Target, 4a-hydroxytetrahydrobiopterin dehydratase from Deinococcaceae: MTLTHQEIQDQLPSGWTGSVSGISRDFTFESYEAGVAFAVHLALMAQRANHHPDTLTIGWKTVRVTYTTHSEGGVTGRDIAAARKVNTVIP

Starting minibinder, 69 residues: SDEEAEAIRKGLEEMIENPVDKSEKEAARISKLLLEEAEKVPPELMREVLKILKVLFESLKRKREEKLQ

In silico complex, binder last:
């Protein structure tokens, strides 16, 4: 169920980086308000999908999102799918 | 409330269509997406998200007012 390093590199959506331990993307915004709104949106999506980011961090005009599948001990297709979904909320 | 959500929606749409700068346009677009997602969650959670959206919207309005002066 967990993906190999090569499978991850082959499937990572645009802007994401990572390895067998986890995948992440940093988003930057023109304002702090935009980052807060984005982070809360991702939290609501995660709740509906029942698959949550490992971390979701609001910084100054930035948001960092990480995924891994703790129950599997690594990155799975669910993490890749979640990353793709995140990319659709910011055009 | 439903009235408050609608007022926020209209304000965000105005900022998207007639932004004072690209920062406002971006924040308004992302906030509107959050509002749309909030409409899909249980009412108790939606009420809490609306409180957050109200704070964000008031902050955007304050910034807009400062730039128009």
């Amino acid at each position: 169920m967990t993906l190999t390093h090569q499978e991850i590199q082959d499937q990572l959506p645009s802007g994401w980086t990572g390895s067998v331990s986890g995948i992440s993307r940093d988003f930057t915004f023109e304002s702090y308000e935009a980052g807060v709104a984005f982070a809360v949106h991702l939290a609501l999506m995660a709740q509906r999908a029942n698959h949550h980011p490992d971390t979701l961090t609001i910084g100054w005009k930035t948001v960092r999102v990480t995924y891994t599948t703790h129950s599997e001990g690594g990155v799975t297709g669910r993490d890749i799918a979640a990353a793709r979904k995140v990319n659709t909320v910011i055009p | 409330s439903d009235e408050e959500a609608e007022a926020i929606r209209k304000g965000l749409e105005e900022m998207i269509e007639n932004p004072v700068d690209k920062s406002e346009k971006e924040a308004a677009r992302i906030s509107k997406l959050l509002l749309e997602e909030a409409e899909k969650v249980p009412p108790e959670l939606m009420r809490e998200v609306l409180k957050i959206l109200k704070v964000l919207f008031e902050s955007l309005k304050r910034k807009r007012e400062e730039k128009l002066q």

The site was a mostly helical face of the target, with a largely nonpolar middle (A34, A37, F38, V40, H41, L44) flanked by acidic E30 and E33 at one end and R48 at the other. The binder covered it with helices 2 and 3 and the loop between them. All structures and binding outcomes here were computed, not measured. Each trial altered the template, meaning the best design so far.

## Trial 1: K40->E

Binder K40, in helix 2, lay against the like-charged target R48. The predicted call on K40->E was no difference, and the template stood. Glutamate still touched R48, as binder E37 now did more closely, so the apparent repulsion had probably cost little.

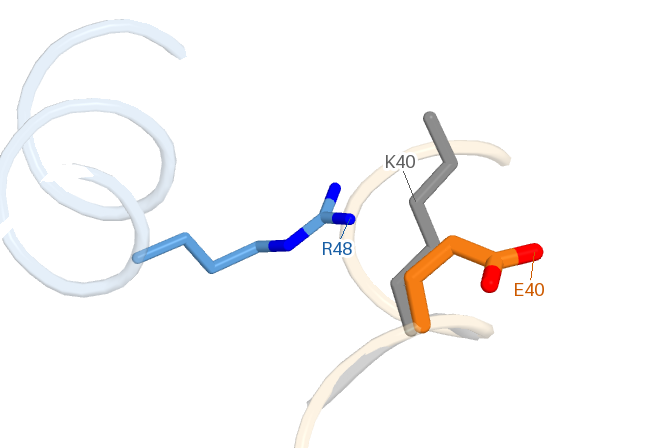
K40->E beside target R48, with the old side chain gray, the new one orange and target residues blue. The close-ups each come from a single predicted structure, whose polar contacts are dashed; the text follows the consensus of the predictions, so the two can differ.

## Trial 2: S31->G

Binder S31, in helix 2, only grazed target A37. Modelled binding of S31->G showed a loss relative to the template. Glycine made no lasting contact, and binder A27 and L56 lost packing, perhaps because glycine loosened the helix.

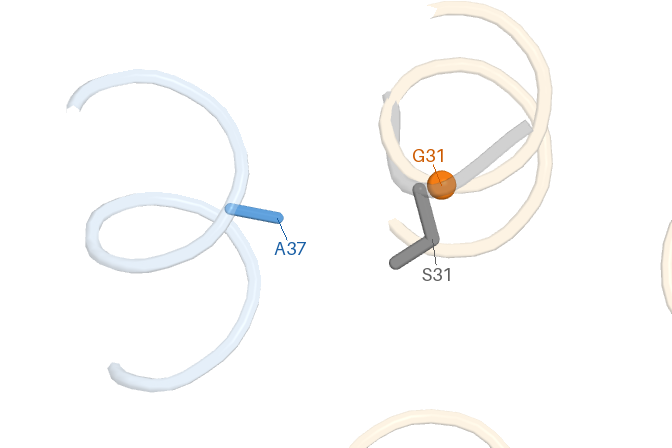
S31->G beside target A37.

## Trial 3: L33->V

Binder L33, in helix 2, brushed target H41 and V89. L33->V amounted to a predicted downgrade. Valine brushed only H41, and although binder S23 gained packing on target E30, binder E37 lost contact with target M45. A β-branched residue may have suited the helix less well.

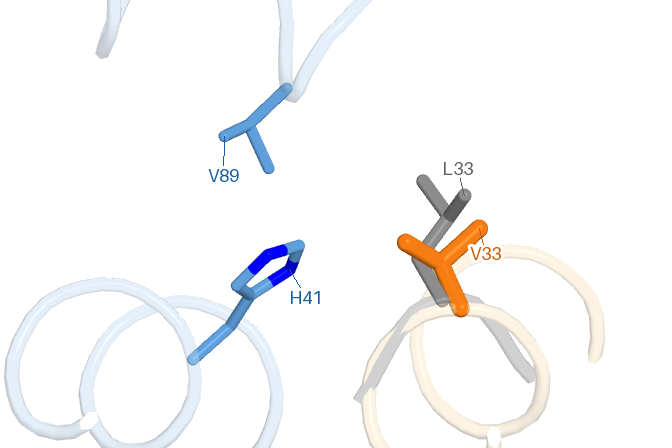
L33->V with target H41 and V89.

## Trial 4: E26->S

Binder E26, in helix 2, rested on target F29, E30 and A34 and hydrogen-bonded to the E30 backbone. With E26->S, predicted affinity diminished versus the template. Serine merely skimmed E30 and A34, apparently too short to supply the packing or the bond.

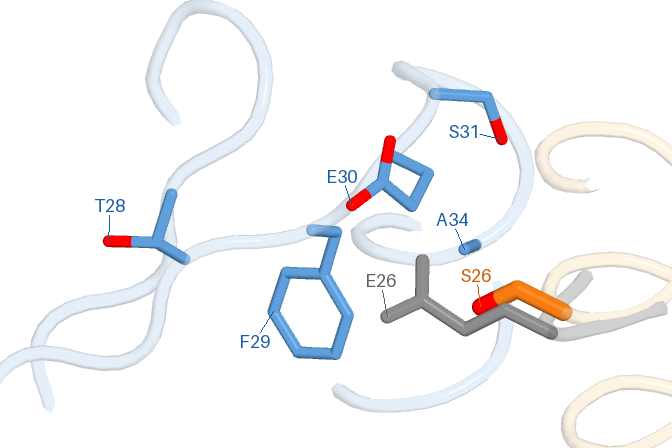
E26->S with target T28, F29, E30, S31 and A34.

## Trial 5: L56->F

Binder L56, in helix 3, lay against target E33, V36 and A37. Per the model, L56->F probably impaired recognition. Phenylalanine kept those partners, but binder A27, S59 and L60 lost packing, suggesting that the ring held its neighbours away from the target.

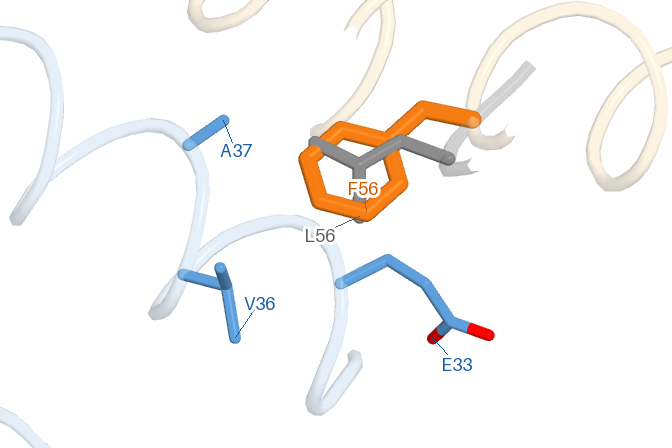
L56->F with target E33, V36 and A37.

## Trial 6: K22->L

Binder K22, in helix 2, formed a salt bridge with target E30. The computed outcome for K22->L, against the template, was a large loss. No reliable bound arrangement emerged, plausibly because leucine could not pair with the carboxylate.

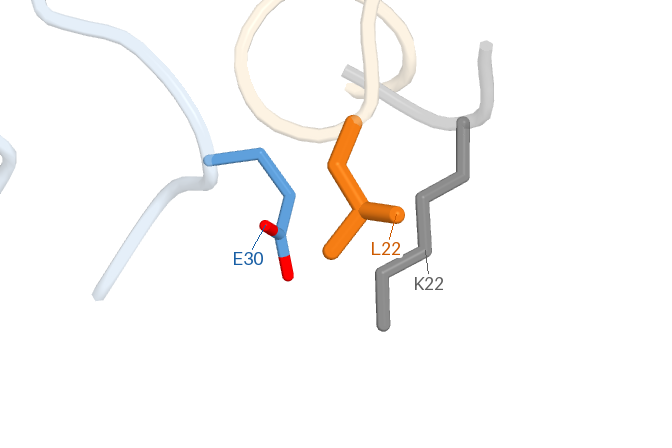
K22->L laid onto the template's pose, beside target E30.

## Trial 7: S23->A

Binder S23, in helix 2, lightly touched target E30 and S31. For S23->A the predicted call was better, and the variant became the template. Alanine settled against E30, and its stronger helix preference may have steadied this end of the interface.

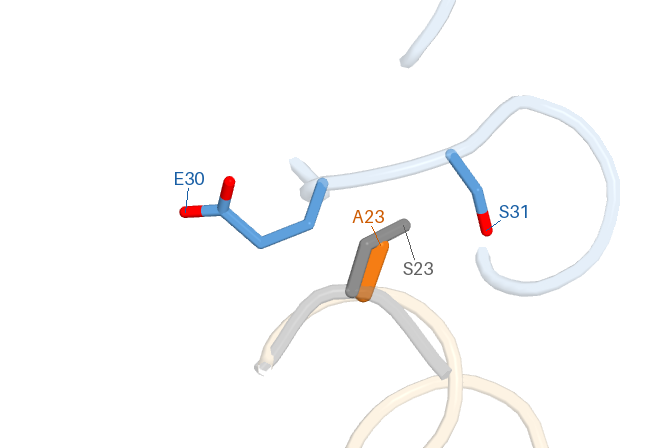
S23->A with target E30 and S31.

## Trial 8: A23->N + V49->F

Binder A23 touched target E30, and binder V49, in helix 3, touched target L44. When A23->N + V49->F was modelled, the result was a large loss of binding. The binder could not be placed with confidence. Either larger side chain might have crowded the interface, but neither was tested alone.

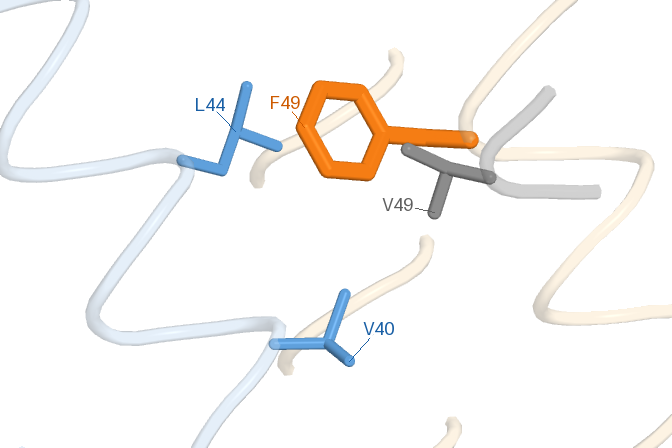
V49->F with target V40 and L44.

## Trial 9: P42->E + V49->A

Binder P42, in the loop, had no stable target contact, while V49 met target L44. P42->E + V49->A was a predicted upgrade, and both were carried forward. Binder E42 remained uninvolved, A49 kept target L44, and binder L45 gained target Q47. The smaller residue may have let helix 3 settle closer, though the credit could not be divided.

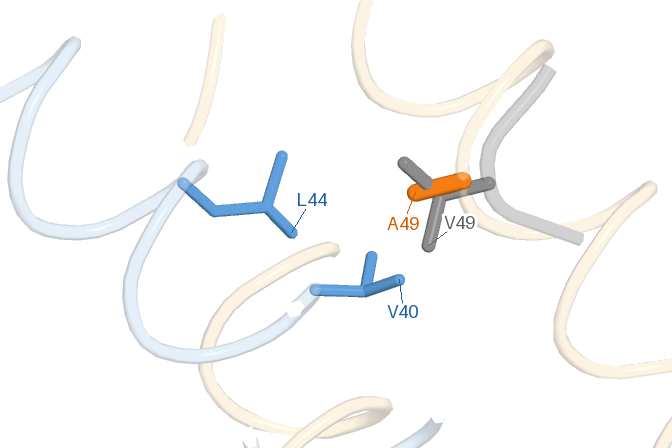
V49->A with target V40 and L44.

## Trial 10: L45->I

Binder L45, in helix 3, rested on target L44 and Q47. With L45->I, expected affinity fell below the template's. Isoleucine only grazed L44, and binder A49 lost its hold there too. Branching nearer the backbone probably fitted less well.

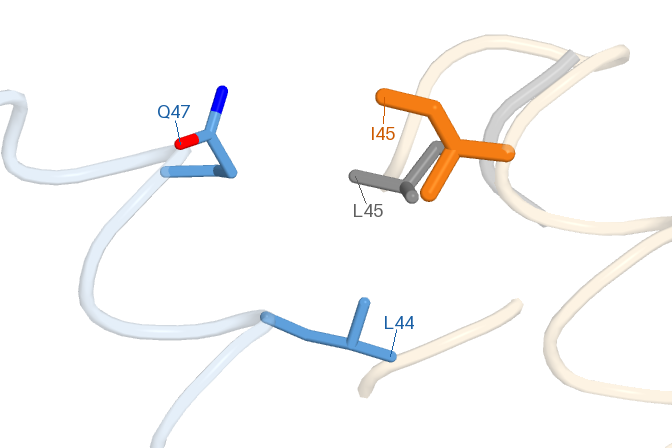
L45->I with target L44 and Q47.

## Trial 11: L34->A

Binder L34, in helix 2, contacted target A37, V40, H41 and L44. Per the model, L34->A probably enhanced recognition, and it entered the template. Alanine retained only H41, while binder V41 gained target L44. Leucine may have been too bulky for the helices to seat well.

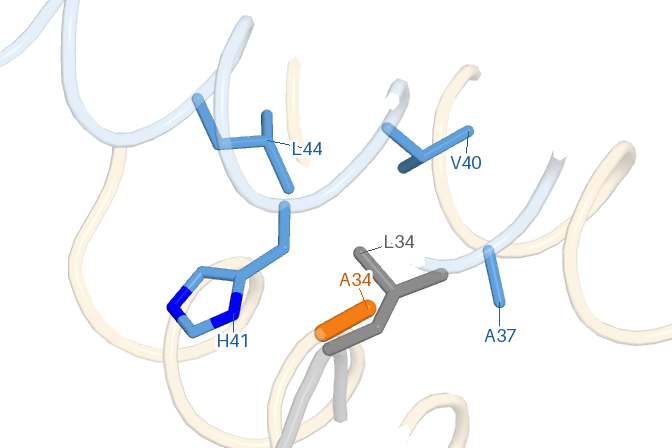
L34->A with target A37, V40, H41 and L44.

## Trial 12: A34->Q

Binder A34 sat against target H41. The predicted outcome for A34->Q was a large loss. Glutamine met target V40 instead, while binder L33 gained a backbone hydrogen bond to H41 and binder E37 packed against target R48. These additions presumably could not offset placing a longer, polar side chain in a tight, nonpolar space.

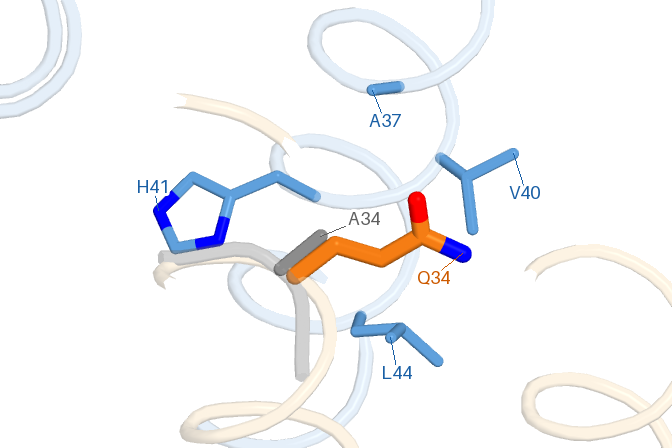
A34->Q with target A37, V40, H41 and L44.

## Trial 13: V41->E

Binder V41, in the loop, leaned on target L44 and R48. The computed call on V41->E was worse. Glutamate scarcely touched either, and binder L45 lost target Q47, although binder K40 traded its repulsion with R48 for a backbone hydrogen bond. Nonpolar packing seemed to matter more here than complementary charge.

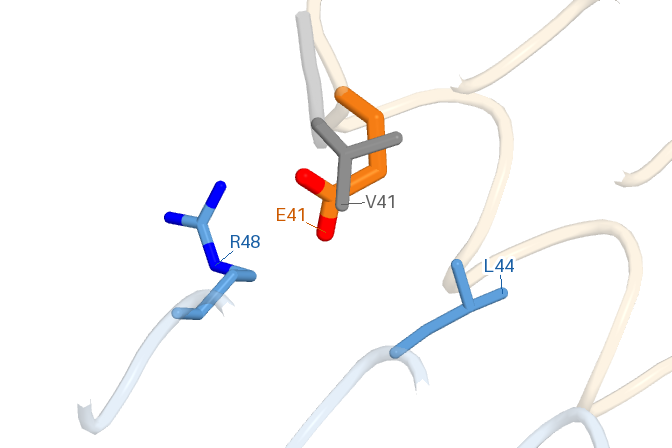
V41->E with target L44 and R48.

## Trial 14: E39->K + L45->I

Binder E39, in helix 2, had no persistent partner, while L45 touched target L44 and Q47. Modelled binding of E39->K + L45->I showed a loss relative to the template. Lysine found no partner either, and isoleucine kept only Q47. Given trial 10, L45->I was the likelier cause.

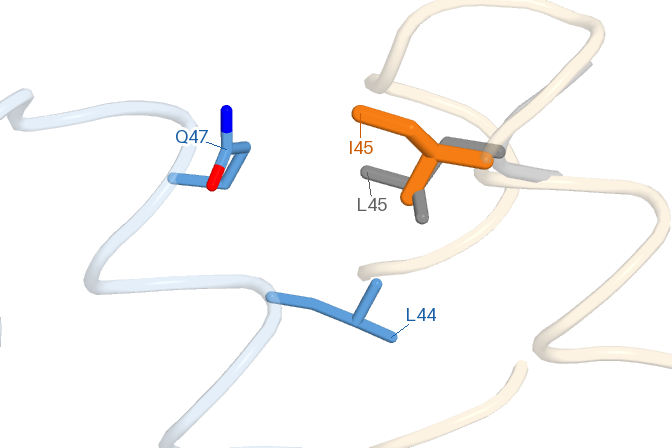
L45->I beside target L44 and Q47.

## Trial 15: E26->P + I30->K

Binder E26 hydrogen-bonded to the target E30 backbone, and binder I30, a turn along helix 2, covered target F29, A37 and F38. E26->P + I30->K was a severe predicted downgrade. Proline touched only target E30, lysine met target F29 and A34, and binder K22 lost its salt bridge, though binder L33 and E37 gained packing. A distorted helix, a buried charge or both could have been responsible.

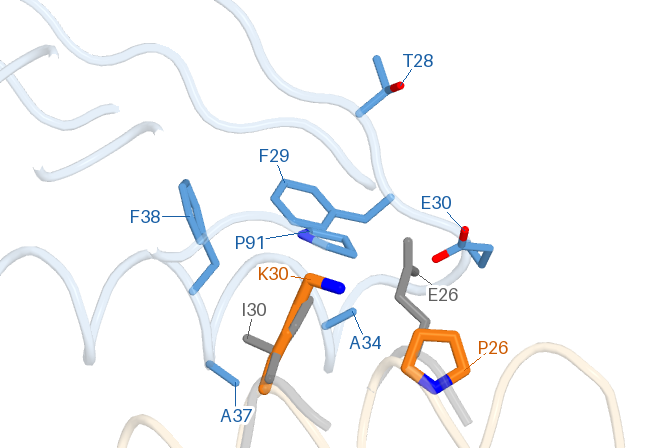
E26->P + I30->K with target residues including F29, E30, A34, A37 and F38.

## Trial 16: E37->K

Binder E37, in helix 2, lay across target H41, L44 and M45 and formed a salt bridge with R48. With E37->K, predicted affinity dropped sharply versus the template. No dependable complex was found, probably because the reversed charge turned attraction to R48 into repulsion.

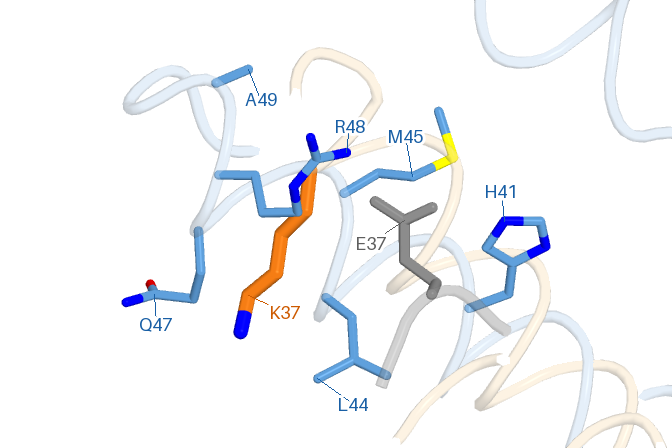
E37->K laid onto the template's pose, with target H41, L44, M45, Q47, R48 and A49.

## Trial 17: A38->P

Binder A38, in helix 2, made glancing contact with target L44. Per the model, A38->P probably impaired recognition severely. The binder's placement became uncertain. Proline lacks a backbone amide hydrogen and may have disrupted the helix beside binder E37.

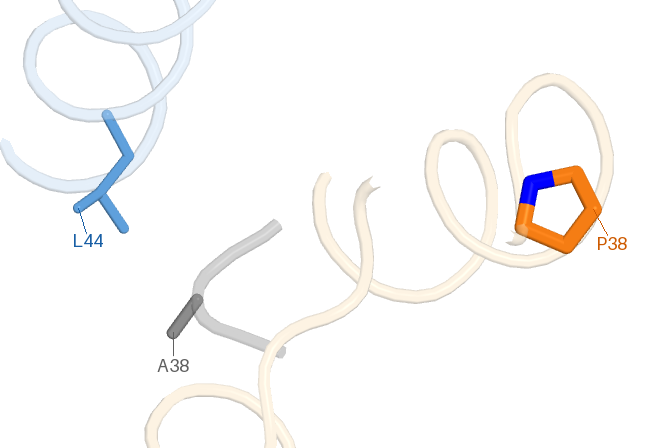
A38->P laid onto the template's pose, beside target L44.

## The final design and the target's preferences

The best design carried S23->A + L34->A + P42->E + V49->A and was predicted to bind far better than the start, with a confidently modelled interface.

Final sequence: SDEEAEAIRKGLEEMIENPVDKAEKEAARISKLALEEAEKVEPELMREALKILKVLFESLKRKREEKLQ

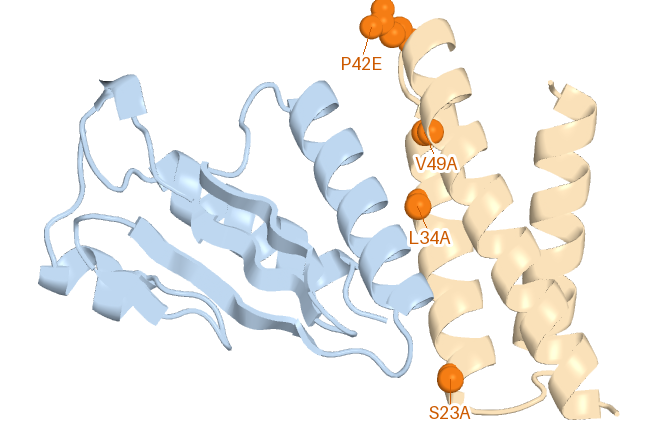
The final complex, with the target pale blue, the binder pale orange and side chains that differ from the start as orange spheres.

The predictions favored a binder with complementary charges at both ends of the site: K22 for target E30, and E37 for target R48. Between them they favored the reach of binder E26 to the target backbone, and aliphatic side chains at binder V41, L45, L56 and probably I30. Binder I52 against target V40, and binder S59, L60 and K63 around target E33, also contributed contacts but were never varied.

Small side chains were preferred at several close approaches, with alanine at binder positions 23 and 34 and, in combination with E42, at 49. The predictions argued against bulkier residues at binder positions 34 and 56, β-branching at 33 and 45, glutamate at 41, glycine or proline within helix 2, and removal of the salt bridges to target E30 and R48.